# Tuning a minibinder against a Pelagibacter pyrophosphokinase

The starting design is a 64-residue helical minibinder that lays its first two helices against 2-amino-4-hydroxy-6-hydroxymethyldihydropteridine pyrophosphokinase from an unclassified Candidatus Pelagibacter.

Target sequence: MIYIGLGSNLGNRIQNIENAKYLLKSHGIDILKSSSYYETLSWPDTTNPKFINIIIESNTNIPADRLIKIFKLIEKKLGRRKGPRNSPRTCDIDLISYRDKIFLDKIKIPHKRMSKRNFVLLPLFEIAPDWIHPITKKSVKDLIFSLPIKDITTIKQI

Starting binder: SREEELERLEKEFRKEMEKLVAAGLGAFFIRLISKLHDGVPEEGKSVEEALEKLIEIAREALKQ

On binder helix 1, Glu10, Phe13 and Arg14 gather around target Ile149, and Arg14 hydrogen-bonds to the backbone of target Phe145 and Leu147. Binder Met17 and Val21 cover Phe145, joined by Phe29 from helix 2. Further along that helix, Ile30, Ile33 and His37 meet target Phe125, Ile152 and Thr153, respectively.

All structures and all verdicts on binding here are computed, not measured. Each trial makes substitutions in the best binder so far, called the template, and is compared with it.

## Trial 1: Phe29→Val and Ser34→Asp

Problem: Is this variant expected to keep, gain or lose binding?

Solution: It is likely to lose binding. In the template, Phe29 rests on target Phe145, while Ser34 grazes target Lys156 and Gln157. The variant cannot be placed reliably. Valine may be too short to reach Phe145, though aspartate could share the blame.

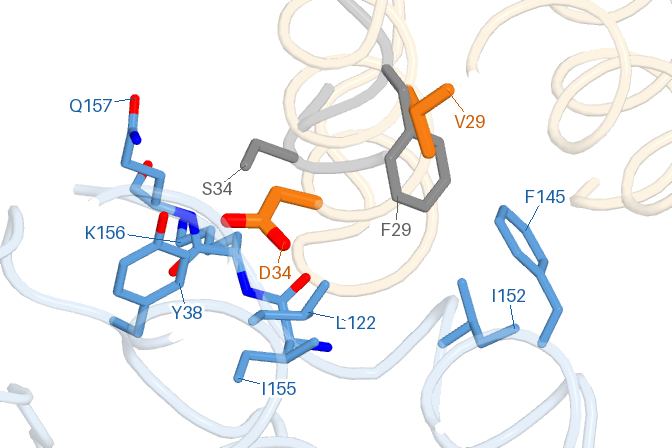
Ser34→Asp and Phe29→Val on the earlier pose, with old side chains gray, new ones orange and target residues, including Phe145 and Lys156, blue. Dashes in these pictures mark polar contacts in a single prediction; the text counts only contacts that most of the models share.

## Trial 2: Glu18→Tyr and Ser34→Val

Problem: Does this pair hurt binding?

Solution: Yes, it is predicted to. Glu18 on helix 1 has no stable partner, and Ser34 only brushes the target. No dependable pose emerges to explain the loss, though branched valine may sit poorly in helix 2.

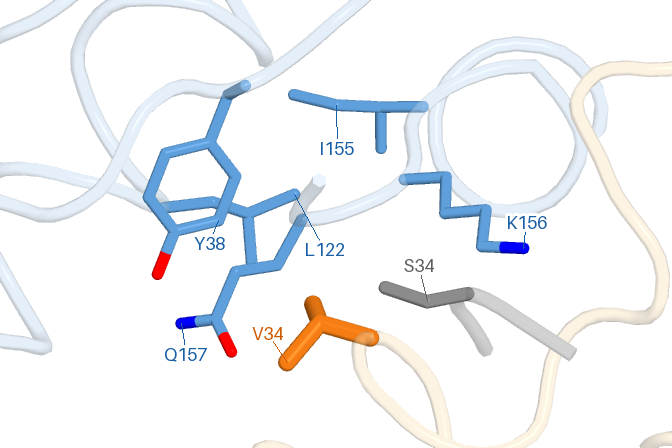
Ser34→Val near target Lys156 and Gln157.

## Trial 3: Met17→Thr and Arg31→His

Problem: Do these substitutions do anything to binding at all?

Solution: Yes, they weaken predicted binding. Met17 lies against target Phe145, whereas Arg31 makes no lasting contact. The new arrangement is uncertain, but short, polar threonine is plausibly a poor cover for an aromatic ring.

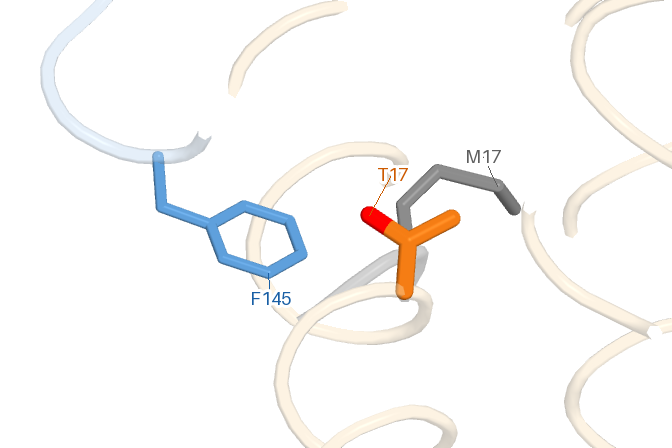
Met17→Thr beside target Phe145.

## Trial 4: Val21→Ala and Phe29→Met

Problem: Would you call the result a stronger or weaker binder?

Solution: Stronger, by prediction, and it becomes the template. Both positions keep their contact with target Phe145, while Ala21 adds target Lys141 and Met29 adds target Phe125. Binder Phe13 lets go of target Ile149. Flexible methionine may fit between the two target rings better than rigid phenylalanine, but neither substitution is tested alone.

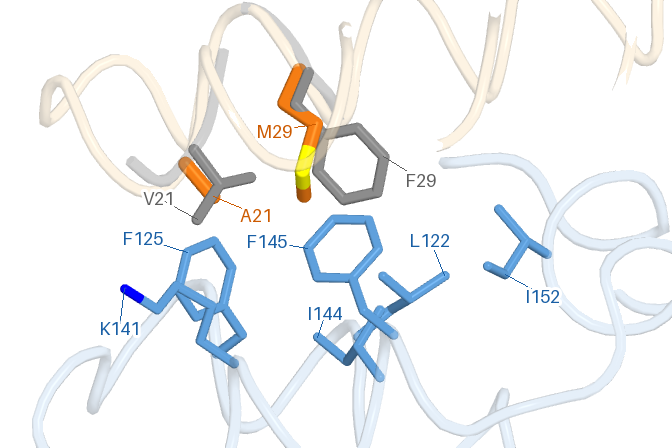
Val21→Ala and Phe29→Met among target Phe125, Lys141 and Phe145.

## Trial 5: Glu18→Lys, Ala21→Val and Lys35→Arg

Problem: What is the expected affinity change?

Solution: A decrease is expected. In this template, Glu18 and Ala21 both touch target Phe145, and Lys35 on helix 2 has no regular partner. The variant reverses one charge and restores bulk at position 21, but without a trustworthy pose the cause stays open.

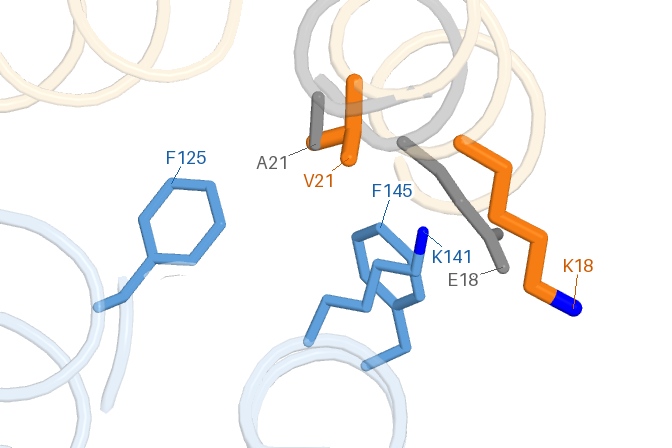
Ala21→Val and Glu18→Lys near target Phe125, Lys141 and Phe145.

## Trial 6: Glu18→Lys and Ala27→Asp

Problem: If you tried this pair, what would you anticipate?

Solution: A steep decline in predicted binding. Glu18 leans on target Phe145, Ala27 has no steady contact, and their replacements cannot be located with confidence. Aspartate might disturb helix 2, which carries much of the interface.

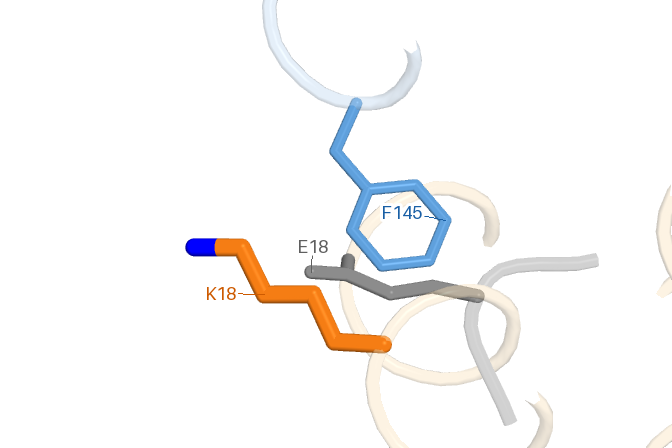
Glu18→Lys beside target Phe145.

## Trial 7: Glu3→Arg and Met29→Phe

Problem: Should this variant keep, gain or lose binding?

Solution: It is predicted to lose a great deal. Glu3 on helix 1 lies outside the interface, while Met29 spans target Phe125 and Phe145. No clear pose results. The loss fits a preference for methionine at 29, although Arg3 may contribute.

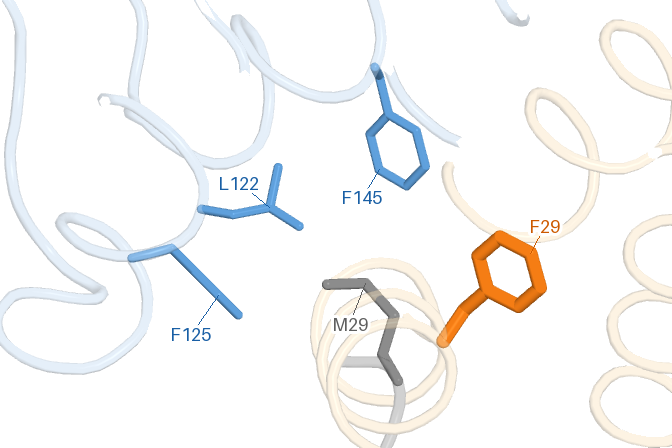
Met29→Phe near target Leu122, Phe125 and Phe145.

## Trial 8: Lys35→Arg and Pro41→Gln

Problem: Do these substitutions hurt binding?

Solution: No, they help predicted binding greatly, and both enter the template. Position 35 stays out of contact. Pro41 had no steady partner either, but Gln41 hydrogen-bonds to the backbone of target Thr153.

Along helix 2, Ile33, His37 and Val40 gain contacts with target Leu122, Ile155 and Thr153, respectively. On helix 1, Arg14 loses target Ile149 and Ala21 loses target Phe145. Proline cannot donate a hydrogen bond and constrains the backbone, so replacing it may both add an anchor and help the helix settle. Its effect is not separated from that of Arg35.

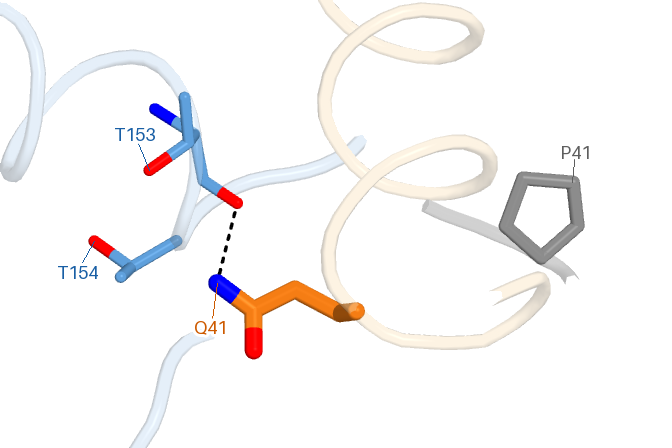
Pro41→Gln near target Thr153 and Thr154, with the old binder laid onto the new pose.

## Trial 9: Met17→Tyr and His37→Gln

Problem: Does this pair affect binding at all?

Solution: Yes, computed binding weakens sharply. Met17 covers target Phe145, and His37 lies along target Thr153 through Lys156. The variant finds no convincing placement. Tyrosine may crowd the first site, and glutamine may lack the flat ring that suits the second.

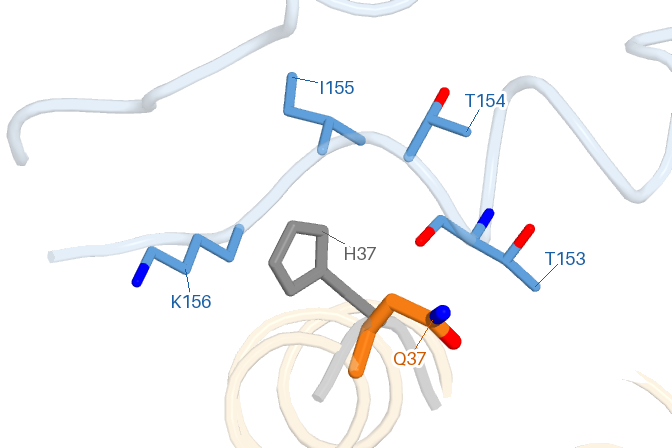
His37→Gln beside target Thr153 through Lys156.

## Trial 10: His37→Phe and Ala50→Asp

Problem: Would this make a stronger or weaker binder?

Solution: Weaker, as modelled. The binder sits differently, and Phe37 keeps none of histidine's contacts. On helix 3, where Ala50 had no partner, Asp50 forms a salt bridge with target Lys141 and touches target Phe145, but also approaches the like-charged target Asp142. A new salt bridge apparently does not repay the rearrangement.

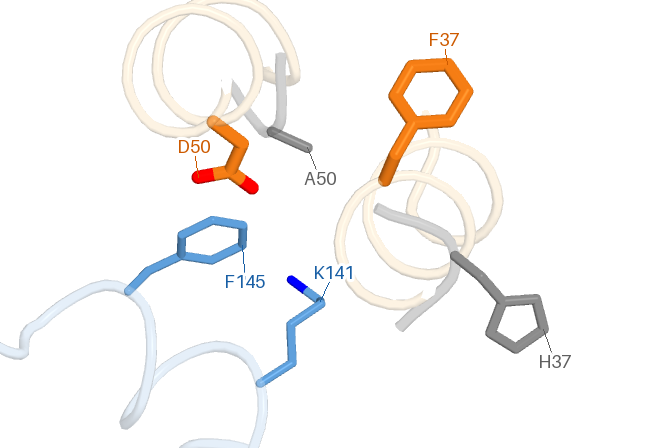
His37→Phe and Ala50→Asp with target Lys141 and Phe145, the old binder overlaid on the new pose.

## Trial 11: Ile30→Leu, Gln41→Val and Glu42→Leu

Problem: What affinity change is expected here?

Solution: A large predicted decrease. Leu30 keeps target Phe125 and Glu126 but trades target Tyr38 and Gln157 for Leu122, which binder Ile33 loses. Val41 touches target Leu41 instead of hydrogen-bonding to Thr153. Leu42 merely skims target Lys156, where Glu42 made a salt bridge. Hydrophobic side chains seem poor substitutes for these two polar links, though the repacking around position 30 may also matter.

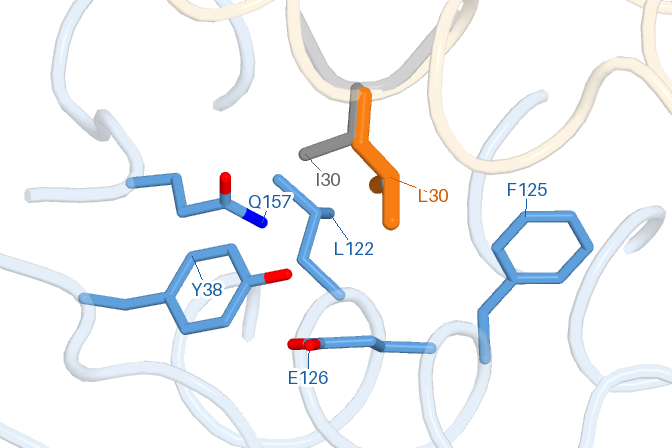
Ile30→Leu among target Tyr38, Leu122, Phe125, Glu126 and Gln157.

## Trial 12: Leu36→Tyr and Leu51→Met

Problem: What outcome would you anticipate from this pair?

Solution: A marked decline in modelled binding. Tyr36 touches target Thr153 as leucine did, and Met51 on helix 3 remains peripheral. Binder Phe13 gains target Ile149 and Thr153, but Ile33 loses target Leu122, and His37 loses target Thr153 and Ile155. The bulkier tyrosine may nudge helix 2 out of its seat.

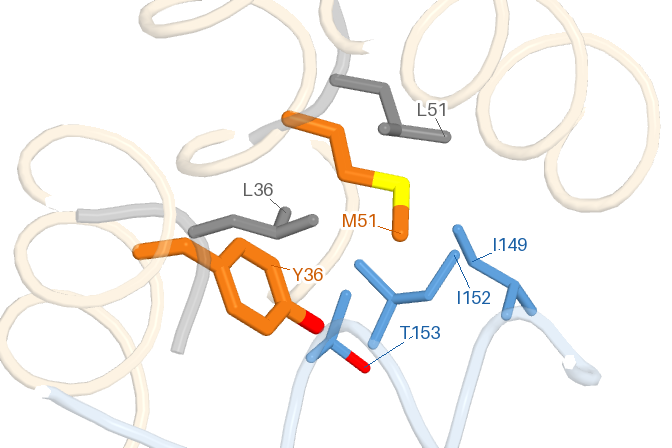
Leu36→Tyr and Leu51→Met near target Ile149, Ile152 and Thr153.

## Trial 13: Arg14→Lys, Glu18→Lys and Ala21→Val

Problem: Is this variant likely to keep, gain or lose binding?

Solution: It is predicted to gain, and becomes the template. Lys14 preserves arginine's backbone hydrogen bonds and adds packing against target Phe145, which Lys18 touches as glutamate did. Val21 rests on target Phe125, which alanine only grazed, and binder Leu51 now meets target Ile149.

Lys18 and Val21 also appeared in the trial 5 variant, which differs from this one only in lacking Lys14 and Gln41. A substitution in a losing combination can therefore still belong in a winning one.

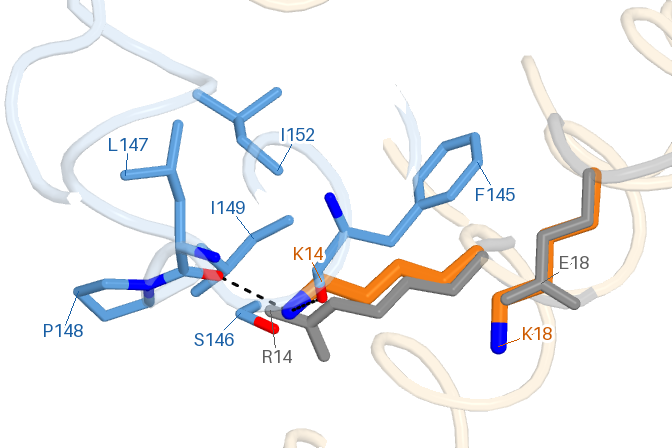
Arg14→Lys and Glu18→Lys near target Phe145, Leu147 and Ile149.

## Trial 14: Lys14→Val, Ile30→Met and Ile33→Glu

Problem: Does this trio hurt binding?

Solution: Yes, severely, according to the prediction. No reliable pose is available, so chemistry is the only guide. Valine cannot make Lys14's side-chain hydrogen bonds, methionine reshapes the contact with target Tyr38 and Phe125, and glutamate would put a charge against hydrophobic target Leu122 and Ile152. Any of these could be responsible.

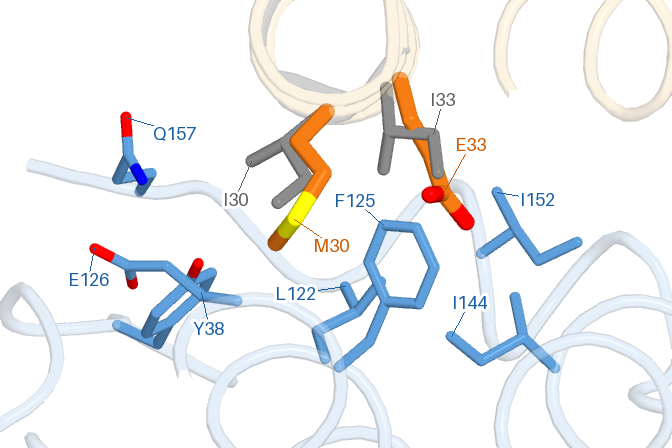
Ile30→Met and Ile33→Glu on the earlier pose, near target Leu122, Phe125 and Ile152.

## Trial 15: Glu10→Lys and Gln41→Glu

Problem: Do these charge changes do anything to binding?

Solution: Yes, predicted binding is much weaker. Lys10 still lies against target Ile149, but Glu41 loses the hydrogen bond to target Thr153. Target Phe145 also exchanges binder Met29 for Val21. Glutamate resembles glutamine in shape but lacks its amide donor, a plausible cause that is not isolated from the charge reversal at 10.

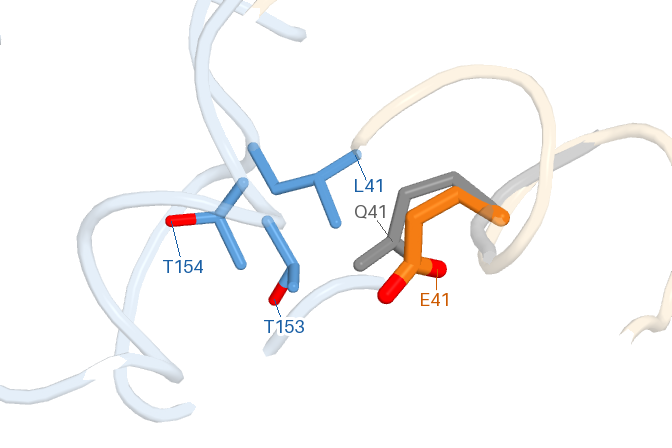
Gln41→Glu near target Leu41, Thr153 and Thr154.

## Trial 16: Ile30→Tyr and His37→Asn

Problem: Is the result a stronger or weaker binder?

Solution: Far weaker, by prediction. Ile30 nestles among target Tyr38, Phe125, Glu126 and Gln157, where tyrosine may be too large. Asparagine may be too short to follow His37 along the target's last strand. Both ideas are tentative, since the variant has no settled pose.

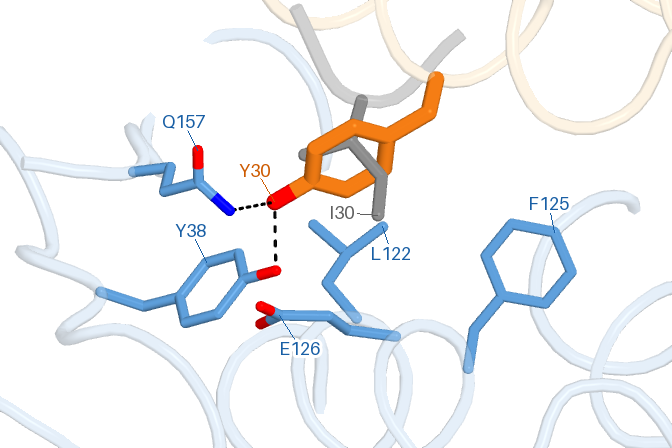
Ile30→Tyr among target Tyr38, Phe125, Glu126 and Gln157.

## Trial 17: Lys18→Asn, His37→Phe and Leu51→Ile

Problem: How is affinity expected to change?

Solution: A large decrease is expected. In the template, Lys18 meets target Phe145, His37 meets target Thr153 through Lys156, and Leu51 meets target Ile149. The variant adopts another pose in which none of the replacements holds a contact. Phe37 is a suspect, having also accompanied the shift in trial 10.

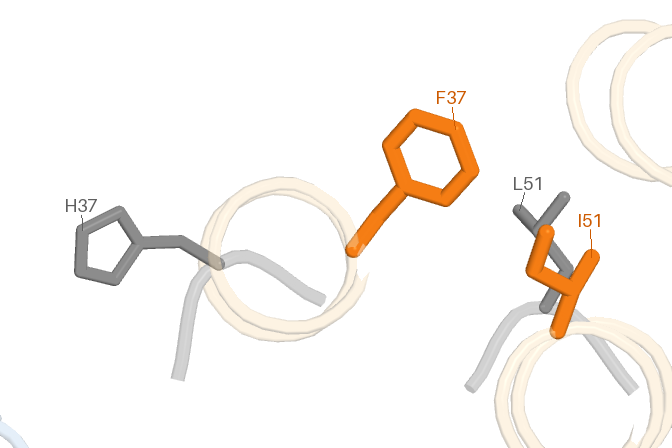
His37→Phe and Leu51→Ile, with the old binder laid onto the new pose and no target residue close enough to draw.

## Trial 18: Lys14→Arg and His37→Phe

Problem: If you tried these two, what would you anticipate?

Solution: A sharp decline in computed binding. The pose changes, and neither new residue engages the target, so Lys14's hydrogen bonds and His37's packing are gone. Because Arg14 made those bonds in earlier templates, Phe37 is the likelier cause. The site may need histidine's smaller, polar ring.

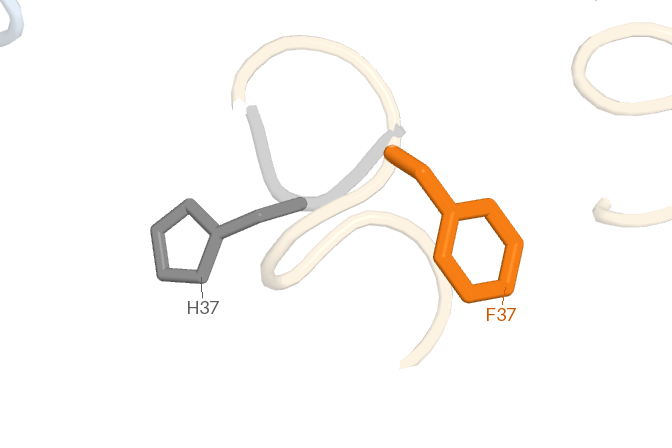
His37→Phe, with the old binder overlaid on the new pose and no target residue within drawing range.

## The final design

The best design comes from trial 13 and is predicted to bind far better than the start, with a confidently modelled interface. It carries Arg14→Lys, Glu18→Lys, Phe29→Met, Lys35→Arg and Pro41→Gln, while position 21 has returned to valine.

Final binder: SREEELERLEKEFKKEMKKLVAAGLGAFMIRLISRLHDGVQEEGKSVEEALEKLIEIAREALKQ

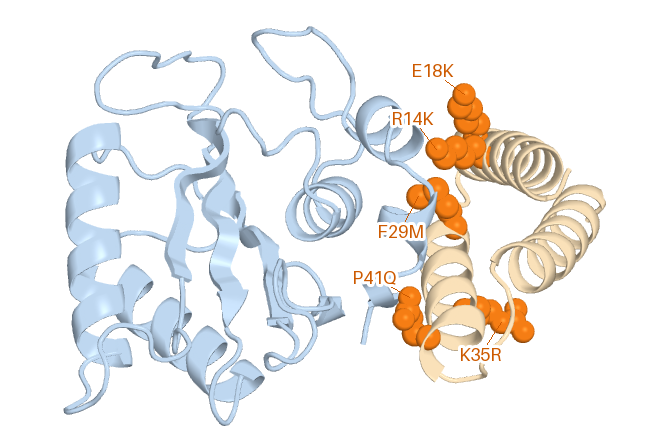
The final complex, with the target pale blue, the binder pale orange and side chains that differ from the start as orange spheres.

## What this target wants

The predictions favor well-fitted hydrophobic cover for target Phe125 and Phe145, supplied by binder Met17, Val21, Met29 and Ile30, with Ile33 against target Leu122 and Ile152. Beside this patch, a long hydrogen-bond donor at binder position 14, lysine or arginine, reaches the backbone of target Phe145 and Leu147.

Along target Thr153 through Gln157, they favor more polar partners. Binder Ser34 and Gln41 hydrogen-bond to the backbone, His37 lies along the chain, and Asp38 and Glu42 form salt bridges with target Lys156. Binder Leu36 and Val40 add packing at target Thr153.

Every trial combines substitutions, so single-position lessons remain inferences. With that caution, the predictions argue against replacing His37, removing the side-chain donor at 41 or the acid at 42, putting a charge at 33, shortening 17 or 29, and adding large aromatic rings at 17, 29, 30 or 36.